# Fitting an antibody to the helical face of a tyrosine phosphatase

How does an antibody hold a surface that mixes grease with charge? This site on a protein-tyrosine-phosphatase from Actinomycetes sets small hydrophobic side chains among aspartates and an arginine, with aromatic loops to one side. A binder must cover the nonpolar patches without stranding the polar groups.

The target sequence: MTYRVALVCLGNICRSPMAHVVLERRLAEAGLDDRVEVASSGTGDWHVGHPMDPRAAATLSAAGYDPTRHRARTFSTDWYAENDLLLTMDASNYADVVDQAPTVEQARQVRMFREFDPAAGDDHDVPDPYYGGDDGFAEVLAMIERTTEELVARLPDLMDR

The starting antibody Fv: VH: EVQLVESGGGLVQPGGSLRLSCAASGFTIDLLSMHWVRQAPGKGLEWVASIHPVTDRAYYADSVKGRFTISADTSKNTAYLQMNSLRAEDTAVYYCARGDKDTPSKAFAYWGQGTLVTVSS VL: DIQMTQSPSSLSASVGDRVTITCRASQSIYDGLAWYQQKPGKAPKLLIYSATSLQSGVPSRFSGSRSGTDFTLTISSLQPEDFATYYCQQYFSLPKTTFGQGTKVEIK

Modelled complex:
Amino acid sequence: MTYRVALVCLGNICRSPMAHVVLERRLAEAGLDDRVEVASSGTGDWHVGHPMDPRAAATLSAAGYDPTRHRARTFSTDWYAENDLLLTMDASNYADVVDQAPTVEQARQVRMFREFDPAAGDDHDVPDPYYGGDDGFAEVLAMIERTTEELVARLPDLMDR
Amino acid sequence: EVQLVESGGGLVQPGGSLRLSCAASGFTIDLLSMHWVRQAPGKGLEWVASIHPVTDRAYYADSVKGRFTISADTSKNTAYLQMNSLRAEDTAVYYCARGDKDTPSKAFAYWGQGTLVTVSS
Amino acid sequence: DIQMTQSPSSLSASVGDRVTITCRASQSIYDGLAWYQQKPGKAPKLLIYSATSLQSGVPSRFSGSRSGTDFTLTISSLQPEDFATYYCQQYFSLPKTTFGQGTKVEIK
Repeated sequence: MTYRVALVCLGNICRSPMAHVVLERRLAEAGLDDRVEVASSGTGDWHVGHPMDPRAAATLSAAGYDPTRHRARTFSTDWYAENDLLLTMDASNYADVVDQAPTVEQARQVRMFREFDPAAGDDHDVPDPYYGGDDGFAEVLAMIERTTEELVARLPDLMDR
Repeated sequence: EVQLVESGGGLVQPGGSLRLSCAASGFTIDLLSMHWVRQAPGKGLEWVASIHPVTDRAYYADSVKGRFTISADTSKNTAYLQMNSLRAEDTAVYYCARGDKDTPSKAFAYWGQGTLVTVSS
Repeated sequence: DIQMTQSPSSLSASVGDRVTITCRASQSIYDGLAWYQQKPGKAPKLLIYSATSLQSGVPSRFSGSRSGTDFTLTISSLQPEDFATYYCQQYFSLPKTTFGQGTKVEIK
């Protein structure tokens, strides 16, 4: 059985695709890539079919990741059944996704991505870098790398429920 | 028939505490977030707090963070707002509110009648 | 945080008048906007959601429109029961939803 993780942000061109790429790398390094699948999408539909934002892509490339396969997708209610865990990038994404869940059990699978960040404290947001300068993308990548490291460590326990 | 009924308002001194209740009928508190919105006398509407009843994830306006706690008890079909360290500027009518499944859940289709909280020495 | 600037703060009108109320968002909120009516001593009532969609049971004389970050509530022919205060709400940037300061529509 393949465990399926979805990453959800607003546009699916910055935060969730960066997290998607980093998490896939971490899973391969941990030997989990044959048991865990990753997808990403956005709560908006403005960028469907577009590649990753060039600034996000440049940030990932400079850090040794391959950003080139991403194409933006929109989130839909089909995703609750298609995924075992839905990780939202900020509180707005969370609110949008959790209230669309068809069942109580599916609502429980919606969580904040940075719940897995040991440095987060009470703030579980990955800030939206879209309207900011290049420094915002480096900061987002650092949060993502830290968070995915802990998430991968916890995945075996989540999967064996 | 969907109804929300607030209770627990009253007169309290600054620094005091009150607990508001929002009893729901005609639907089950489980799938949609519950919200508190307040209105100071002669003023506009201000969002206060939200909670998803199943996940227990809660959010607060900056003006109340650290002092107010929203909660929900699905077995009693009731949402709560615990208000601590009350200040004069917390004086308001407090409404509970909820969206609808057929509209965006964050457009509040249902409101209670409100309960008045007065913070005065 | 997203600020909602509502104008005018008040207006006087007669039964039968066309009334227009405007709300401007400080940034793009797409169609994540609602309009409410509130009468004295009563809870707000949802009129419009998603910027343009009429809530069930609301008379068709109410309509909403959007141009970029500018949103408009229109009452095509004001009725006696429409004298109230109207609020816009952005619900795009959750959980911190914000309201306009209100527009009071008074009888002339």

Residues are numbered sequentially along each chain, rather than by an antibody scheme. All structures and effects here are computed, not measured, and come from comparing predicted interfaces. Each candidate is judged against the parent sequence, the best design up to that point.

## Light CDR3 and heavy CDR2

Problem: What does light Phe92Tyr/Leu94Gly do to the starting design?

Solution: The pair is computed to be strongly unfavorable. In the parent sequence, light Phe92 rests on target Leu10, while light Leu94 touches target Ala95 and hydrogen-bonds through its backbone to target Ser92. The candidate has no reliable pose. Glycine may loosen the loop, but the two changes cannot be separated.

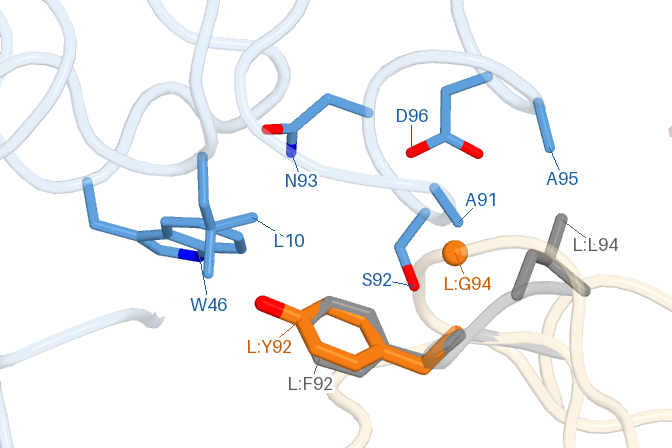
Light Phe92Tyr/Leu94Gly overlaid on the parent pose near target Leu10, Ser92 and Ala95, with old side chains gray, new ones orange and target residues blue. Each close-up shows one of several predicted models, with close polar atoms joined by dashes; the text follows the consensus of the predictions, so the two can differ.

Problem: How does heavy Val54Ala/Arg57Phe fare?

Solution: This candidate is computed to be favorable and becomes the parent sequence. Heavy Ala54 still touches target Val104, and its backbone now hydrogen-bonds to target Arg108. Heavy Phe57 gives up the arginine's salt bridge to target Glu115 but stays against Tyr94 and Met112, plausible partners for an aromatic ring. Heavy Thr55 also gains contact with target Ala107 and Arg108. Closer packing may outweigh the lost charge pair, though neither change can claim sole credit.

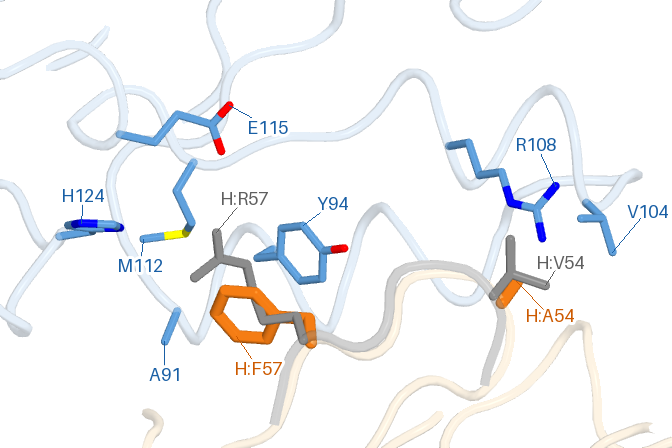
Heavy Val54Ala/Arg57Phe with target Tyr94, Val104, Arg108, Met112 and Glu115.

## Around target Val104

Problem: What follows from heavy Leu31Met with light Asp31Ser?

Solution: The computed effect is strongly unfavorable. Heavy Leu31 normally lies against target Thr103 and Val104, whereas light Asp31 only grazes target Trp46. That makes the flexible methionine the likelier suspect, but without a dependable model of the complex, the cause stays open.

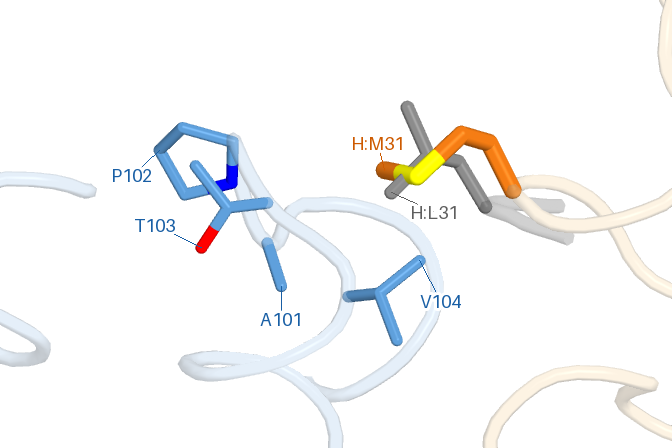
Heavy Leu31Met beside target Pro102, Thr103 and Val104.

Problem: What about heavy Ala54Leu alone?

Solution: Leucine is computed to be strongly unfavorable here. The alanine sits against target Val104 with its backbone bonded to Arg108, and replacing it leaves no convincing pose. Valine was accommodated in the starting design, so the space probably admits short side chains but not leucine's longer reach.

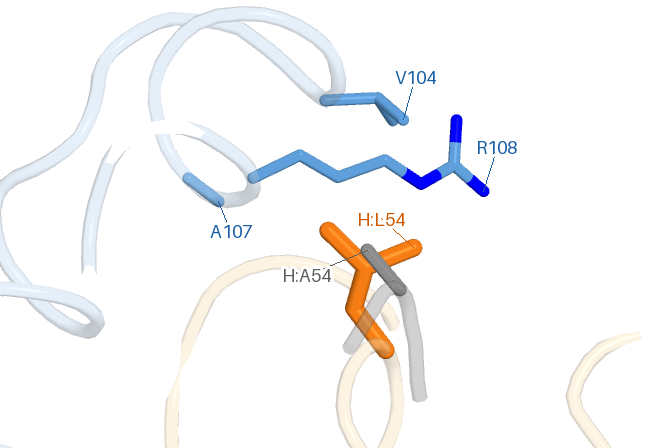
Heavy Ala54Leu among target Val104, Ala107 and Arg108.

Problem: Where does heavy Leu31Phe/Ala54Thr lead?

Solution: The combination is computed to be highly unfavorable. Both original residues touch target Val104, and both replacements are larger. Crowding is a reasonable guess, although the prediction is too uncertain to show a clash.

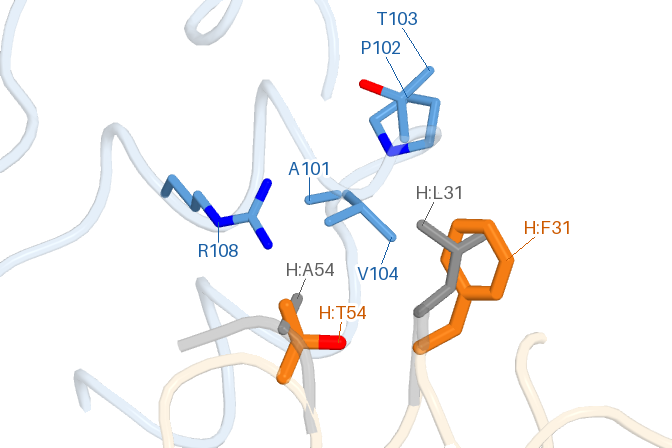
Heavy Leu31Phe/Ala54Thr near target Thr103, Val104 and Arg108.

## The helix from target Ala91 to Asp99

Problem: What is the effect of heavy Ser105Arg with light Asp31Trp?

Solution: Together they are computed to be unfavorable. Heavy Ser105 hydrogen-bonds to target Asp99. The arginine bonds to that residue's backbone instead and touches target Gln100, forming no salt bridge despite the opposite charge. Light Trp31 settles against target Trp46, and heavy Phe57 reaches target Ala91. The added contacts do not explain the decline, though losing the serine's bond may contribute.

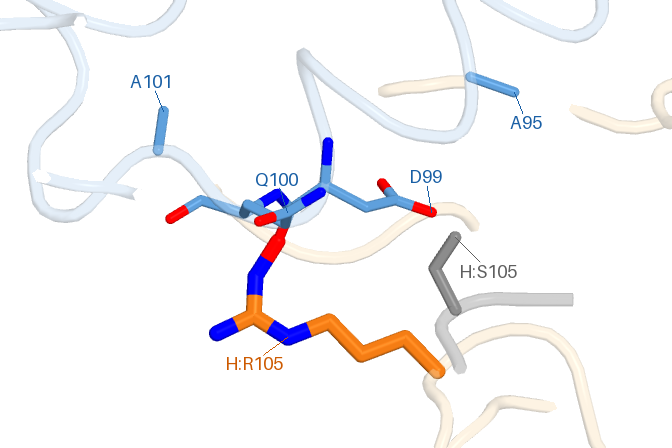
Heavy Ser105Arg beside target Asp99 and Gln100.

Problem: Does light Leu94Ser make a difference?

Solution: It is computed to be roughly neutral, and the parent sequence stands. Serine keeps the backbone hydrogen bond to target Ser92 but loses leucine's packing on Ser92 and Ala95, with small gains and losses elsewhere. The leucine side chain therefore seems dispensable.

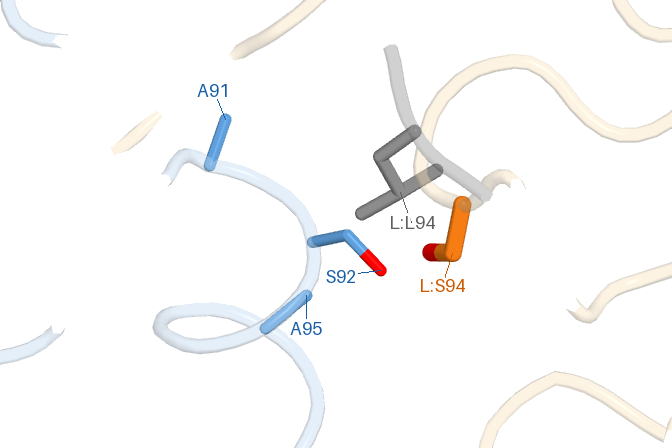
Light Leu94Ser next to target Ala91, Ser92 and Ala95.

Problem: How does heavy His52Arg/Lys106Asn compare?

Solution: It is computed to be markedly unfavorable. In the parent sequence, heavy His52 leans on target Val98 and heavy Lys106 forms a salt bridge with target Asp96. The candidate puts a long cation by a nonpolar residue and removes a charge pair. Either could explain why no trustworthy pose emerges.

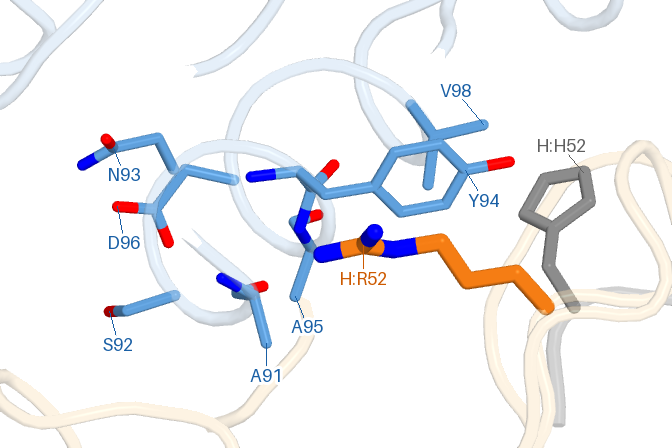
Heavy His52Arg overlaid on the parent pose near target Tyr94, Ala95, Asp96 and Val98.

Problem: What happens with heavy Ser33Asp?

Solution: This single change is computed to be strongly unfavorable. Heavy Ser33 hydrogen-bonds to target Asp99 through both backbone and side chain. Aspartate removes the hydroxyl donor and brings one negative charge up to another, a likely reason that the model finds no secure placement.

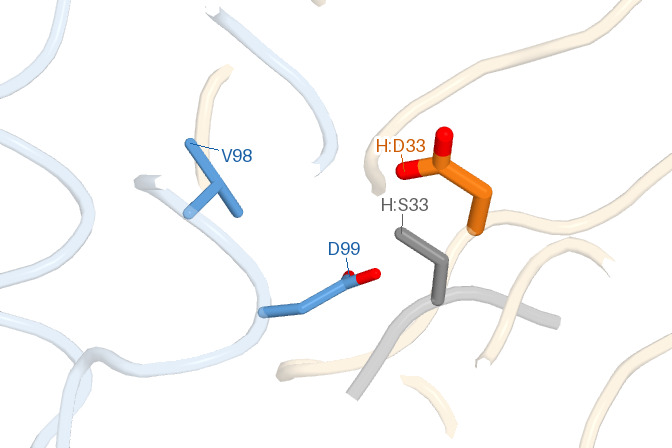
Heavy Ser33Asp facing target Val98 and Asp99.

## Heavy CDR1 and its neighbors

Problem: What does heavy Leu31Gln do on its own?

Solution: Glutamine is computed to be unfavorable. It holds no steady contact where leucine covered target Thr103 and Val104. Heavy Thr55 also loses target Ala107, and light Leu94 loses target Ala95. A flexible polar amide appears to be a poor match for this methyl-rich patch.

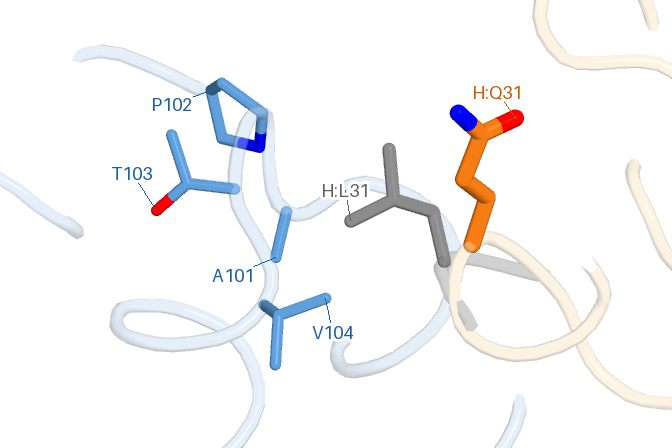
Heavy Leu31Gln near target Pro102, Thr103 and Val104.

Problem: How is heavy Asp30Glu/His52Thr received?

Solution: The computed outcome is strongly unfavorable. Heavy Asp30 had touched target Val104, and heavy His52 target Val98. Threonine may be too short to replace the ring, or glutamate too long for its spot. The unresolved pose cannot distinguish these explanations.

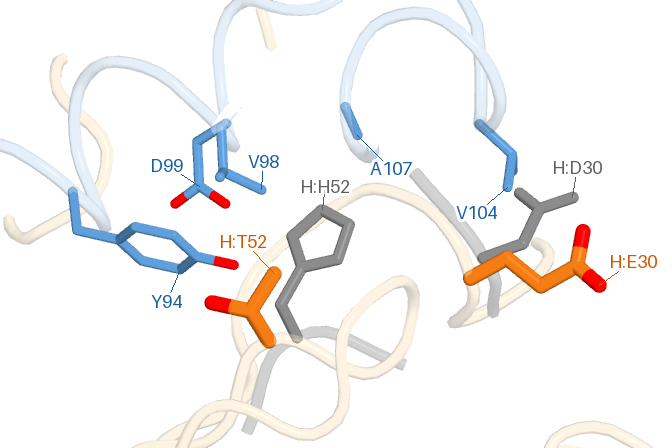
Heavy Asp30Glu/His52Thr with target Val98, Asp99 and Val104.

Problem: What comes of combining heavy Leu31Met/His52Arg?

Solution: This pairing is also computed to be highly unfavorable. It replaces the residues covering target Val98, Thr103 and Val104, and no credible pose remains. Each change has appeared in another poor candidate, which casts suspicion on both without isolating either.

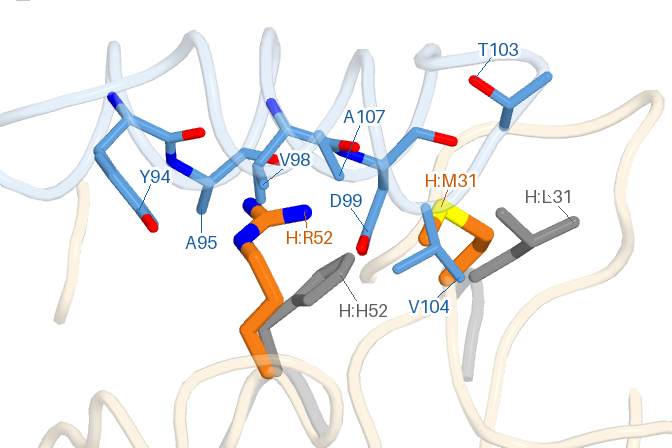
Heavy Leu31Met/His52Arg overlaid on the parent pose near target Val98, Thr103 and Val104.

## The aromatic loops

Problem: What does light Phe92Leu bring?

Solution: The change is computed to be favorable and is carried forward. Light Leu92 keeps contact with target Leu10 and adds Trp46. Light Gln27 and Ser28 now reach target Tyr131, and heavy Phe57 touches target Ala91. In exchange, the backbone bonds from light residues 92 and 94 to target Ser92 disappear, as does light Leu94's contact with target Ala95. The smaller hydrophobe may let the light chain settle closer to the loops.

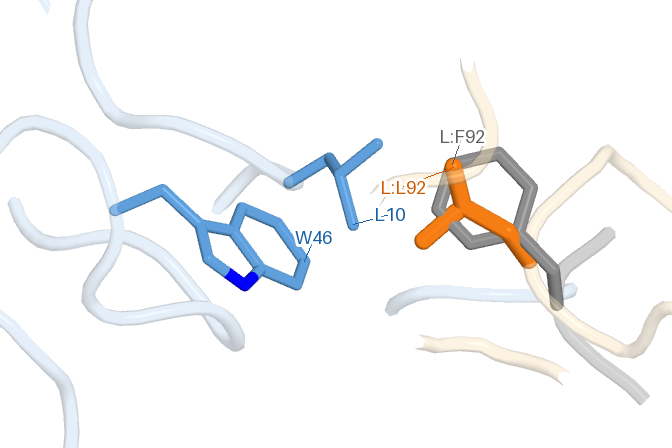
Light Phe92Leu beside target Leu10 and Trp46.

## Between target Tyr94 and Arg108

Problem: How does the updated parent sequence respond to heavy Leu31Trp/Thr55Lys?

Solution: The response is computed to be strongly unfavorable. Heavy Leu31 had covered target Pro102, Thr103 and Val104, while heavy Thr55 hydrogen-bonded to target Tyr94 and touched Ala107 and Arg108. Tryptophan adds considerable bulk, and lysine brings positive charge near an arginine. Both are plausible liabilities, but there is no firm pose in which to check them.

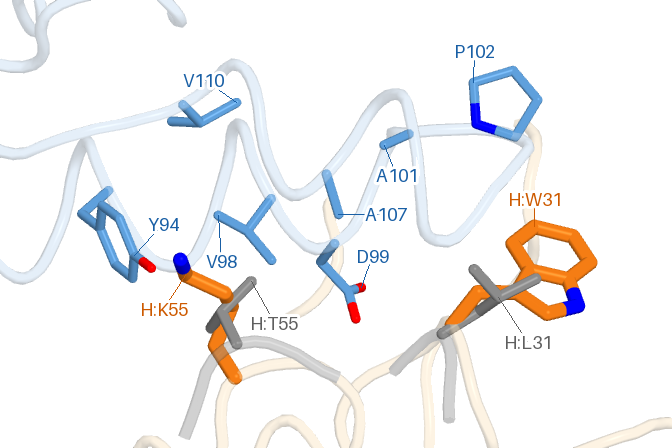
Heavy Leu31Trp/Thr55Lys among target Tyr94, Pro102 and Ala107.

Problem: What results from heavy Ala54Thr/Phe57Gln?

Solution: These changes are computed to be strongly unfavorable. Heavy Thr54 touches target Val104 and Arg108, as the original valine did. Heavy Gln57 keeps only target Tyr94, abandoning Ala91 and Met112. Heavy Tyr59 also loses target Ala95, and light Asp31 loses a hydrogen bond to target Trp46. Reduced coverage at position 57 is a plausible cause, though the threonine may share responsibility.

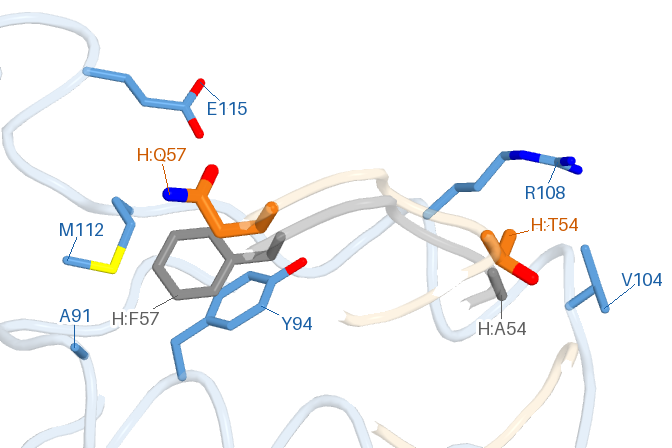
Heavy Ala54Thr/Phe57Gln with target Ala91, Tyr94, Val104, Arg108 and Met112.

Problem: How does heavy Leu31Val with light Leu94Ser turn out?

Solution: The pair is computed to be favorable and becomes the parent sequence. Heavy Val31 keeps target Thr103 and Val104, trading Pro102 for Asp99 and Ala101. Heavy His52 gains contact with target Tyr94 and Ala95, plus a hydrogen bond to Asp99, while heavy Asp30, Thr55 and Phe57 each shed a contact. Light Ser94 only brushes target Ser92, where leucine had touched Asp90. The serine was neutral in an earlier background, so the compact valine probably drives the gain, perhaps by letting the heavy chain sit closer.

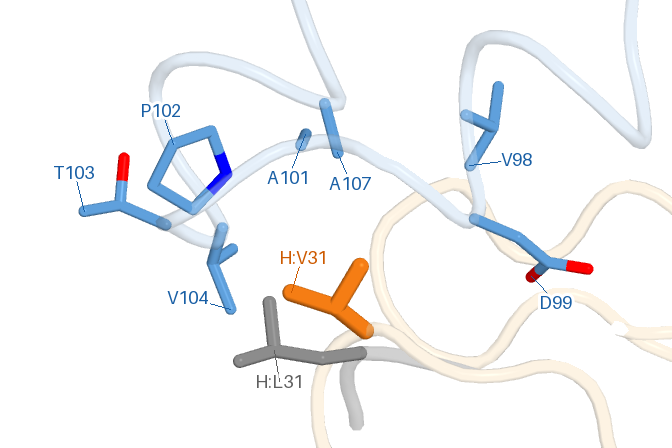
Heavy Leu31Val among target Asp99, Ala101, Thr103 and Val104.

## What this target wants

The best design carries heavy Leu31Val/Val54Ala/Arg57Phe and light Phe92Leu/Leu94Ser. It is computed to be far more favorable than the start, with a confidently modelled interface, though whether it really binds is unknown.

Its sequence: VH: EVQLVESGGGLVQPGGSLRLSCAASGFTIDVLSMHWVRQAPGKGLEWVASIHPATDFAYYADSVKGRFTISADTSKNTAYLQMNSLRAEDTAVYYCARGDKDTPSKAFAYWGQGTLVTVSS VL: DIQMTQSPSSLSASVGDRVTITCRASQSIYDGLAWYQQKPGKAPKLLIYSATSLQSGVPSRFSGSRSGTDFTLTISSLQPEDFATYYCQQYLSSPKTTFGQGTKVEIK

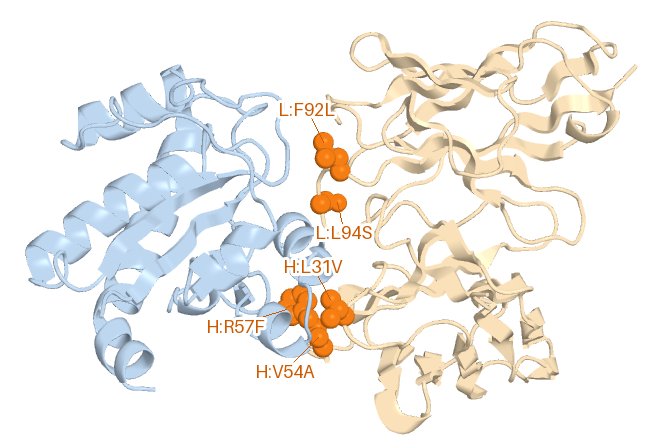
The whole final complex, with the target pale blue, the binder pale orange and side chains that differ from the start as orange spheres.

The predictions favor surrounding target Asp99 with compact hydrogen-bond donors: heavy Ser33, Ser105 and His52, whose ring also covers target Tyr94, Ala95 and Val98. Around target Val104 they favor small hydrophobes, with valine at heavy 31 and alanine at heavy 54. Heavy Thr55 supplies a hydroxyl for target Tyr94, and phenylalanine at heavy 57 suits target Tyr94 and Met112.

On the light chain, leucine at 92 is preferred against target Leu10, while Ser28, Tyr30 and Asp31 engage the target's aromatic loops. Light 94 can be as small as serine.

The clearest things to avoid are aspartate at heavy 33, glutamine at heavy 31 and leucine at heavy 54, each computed to be unfavorable alone. Paired changes also argue, less directly, against bulky residues at heavy 31, replacing heavy His52, and long cations at heavy 55 or 105. Across this site, the predictions tend to favor close fit over added size or charge.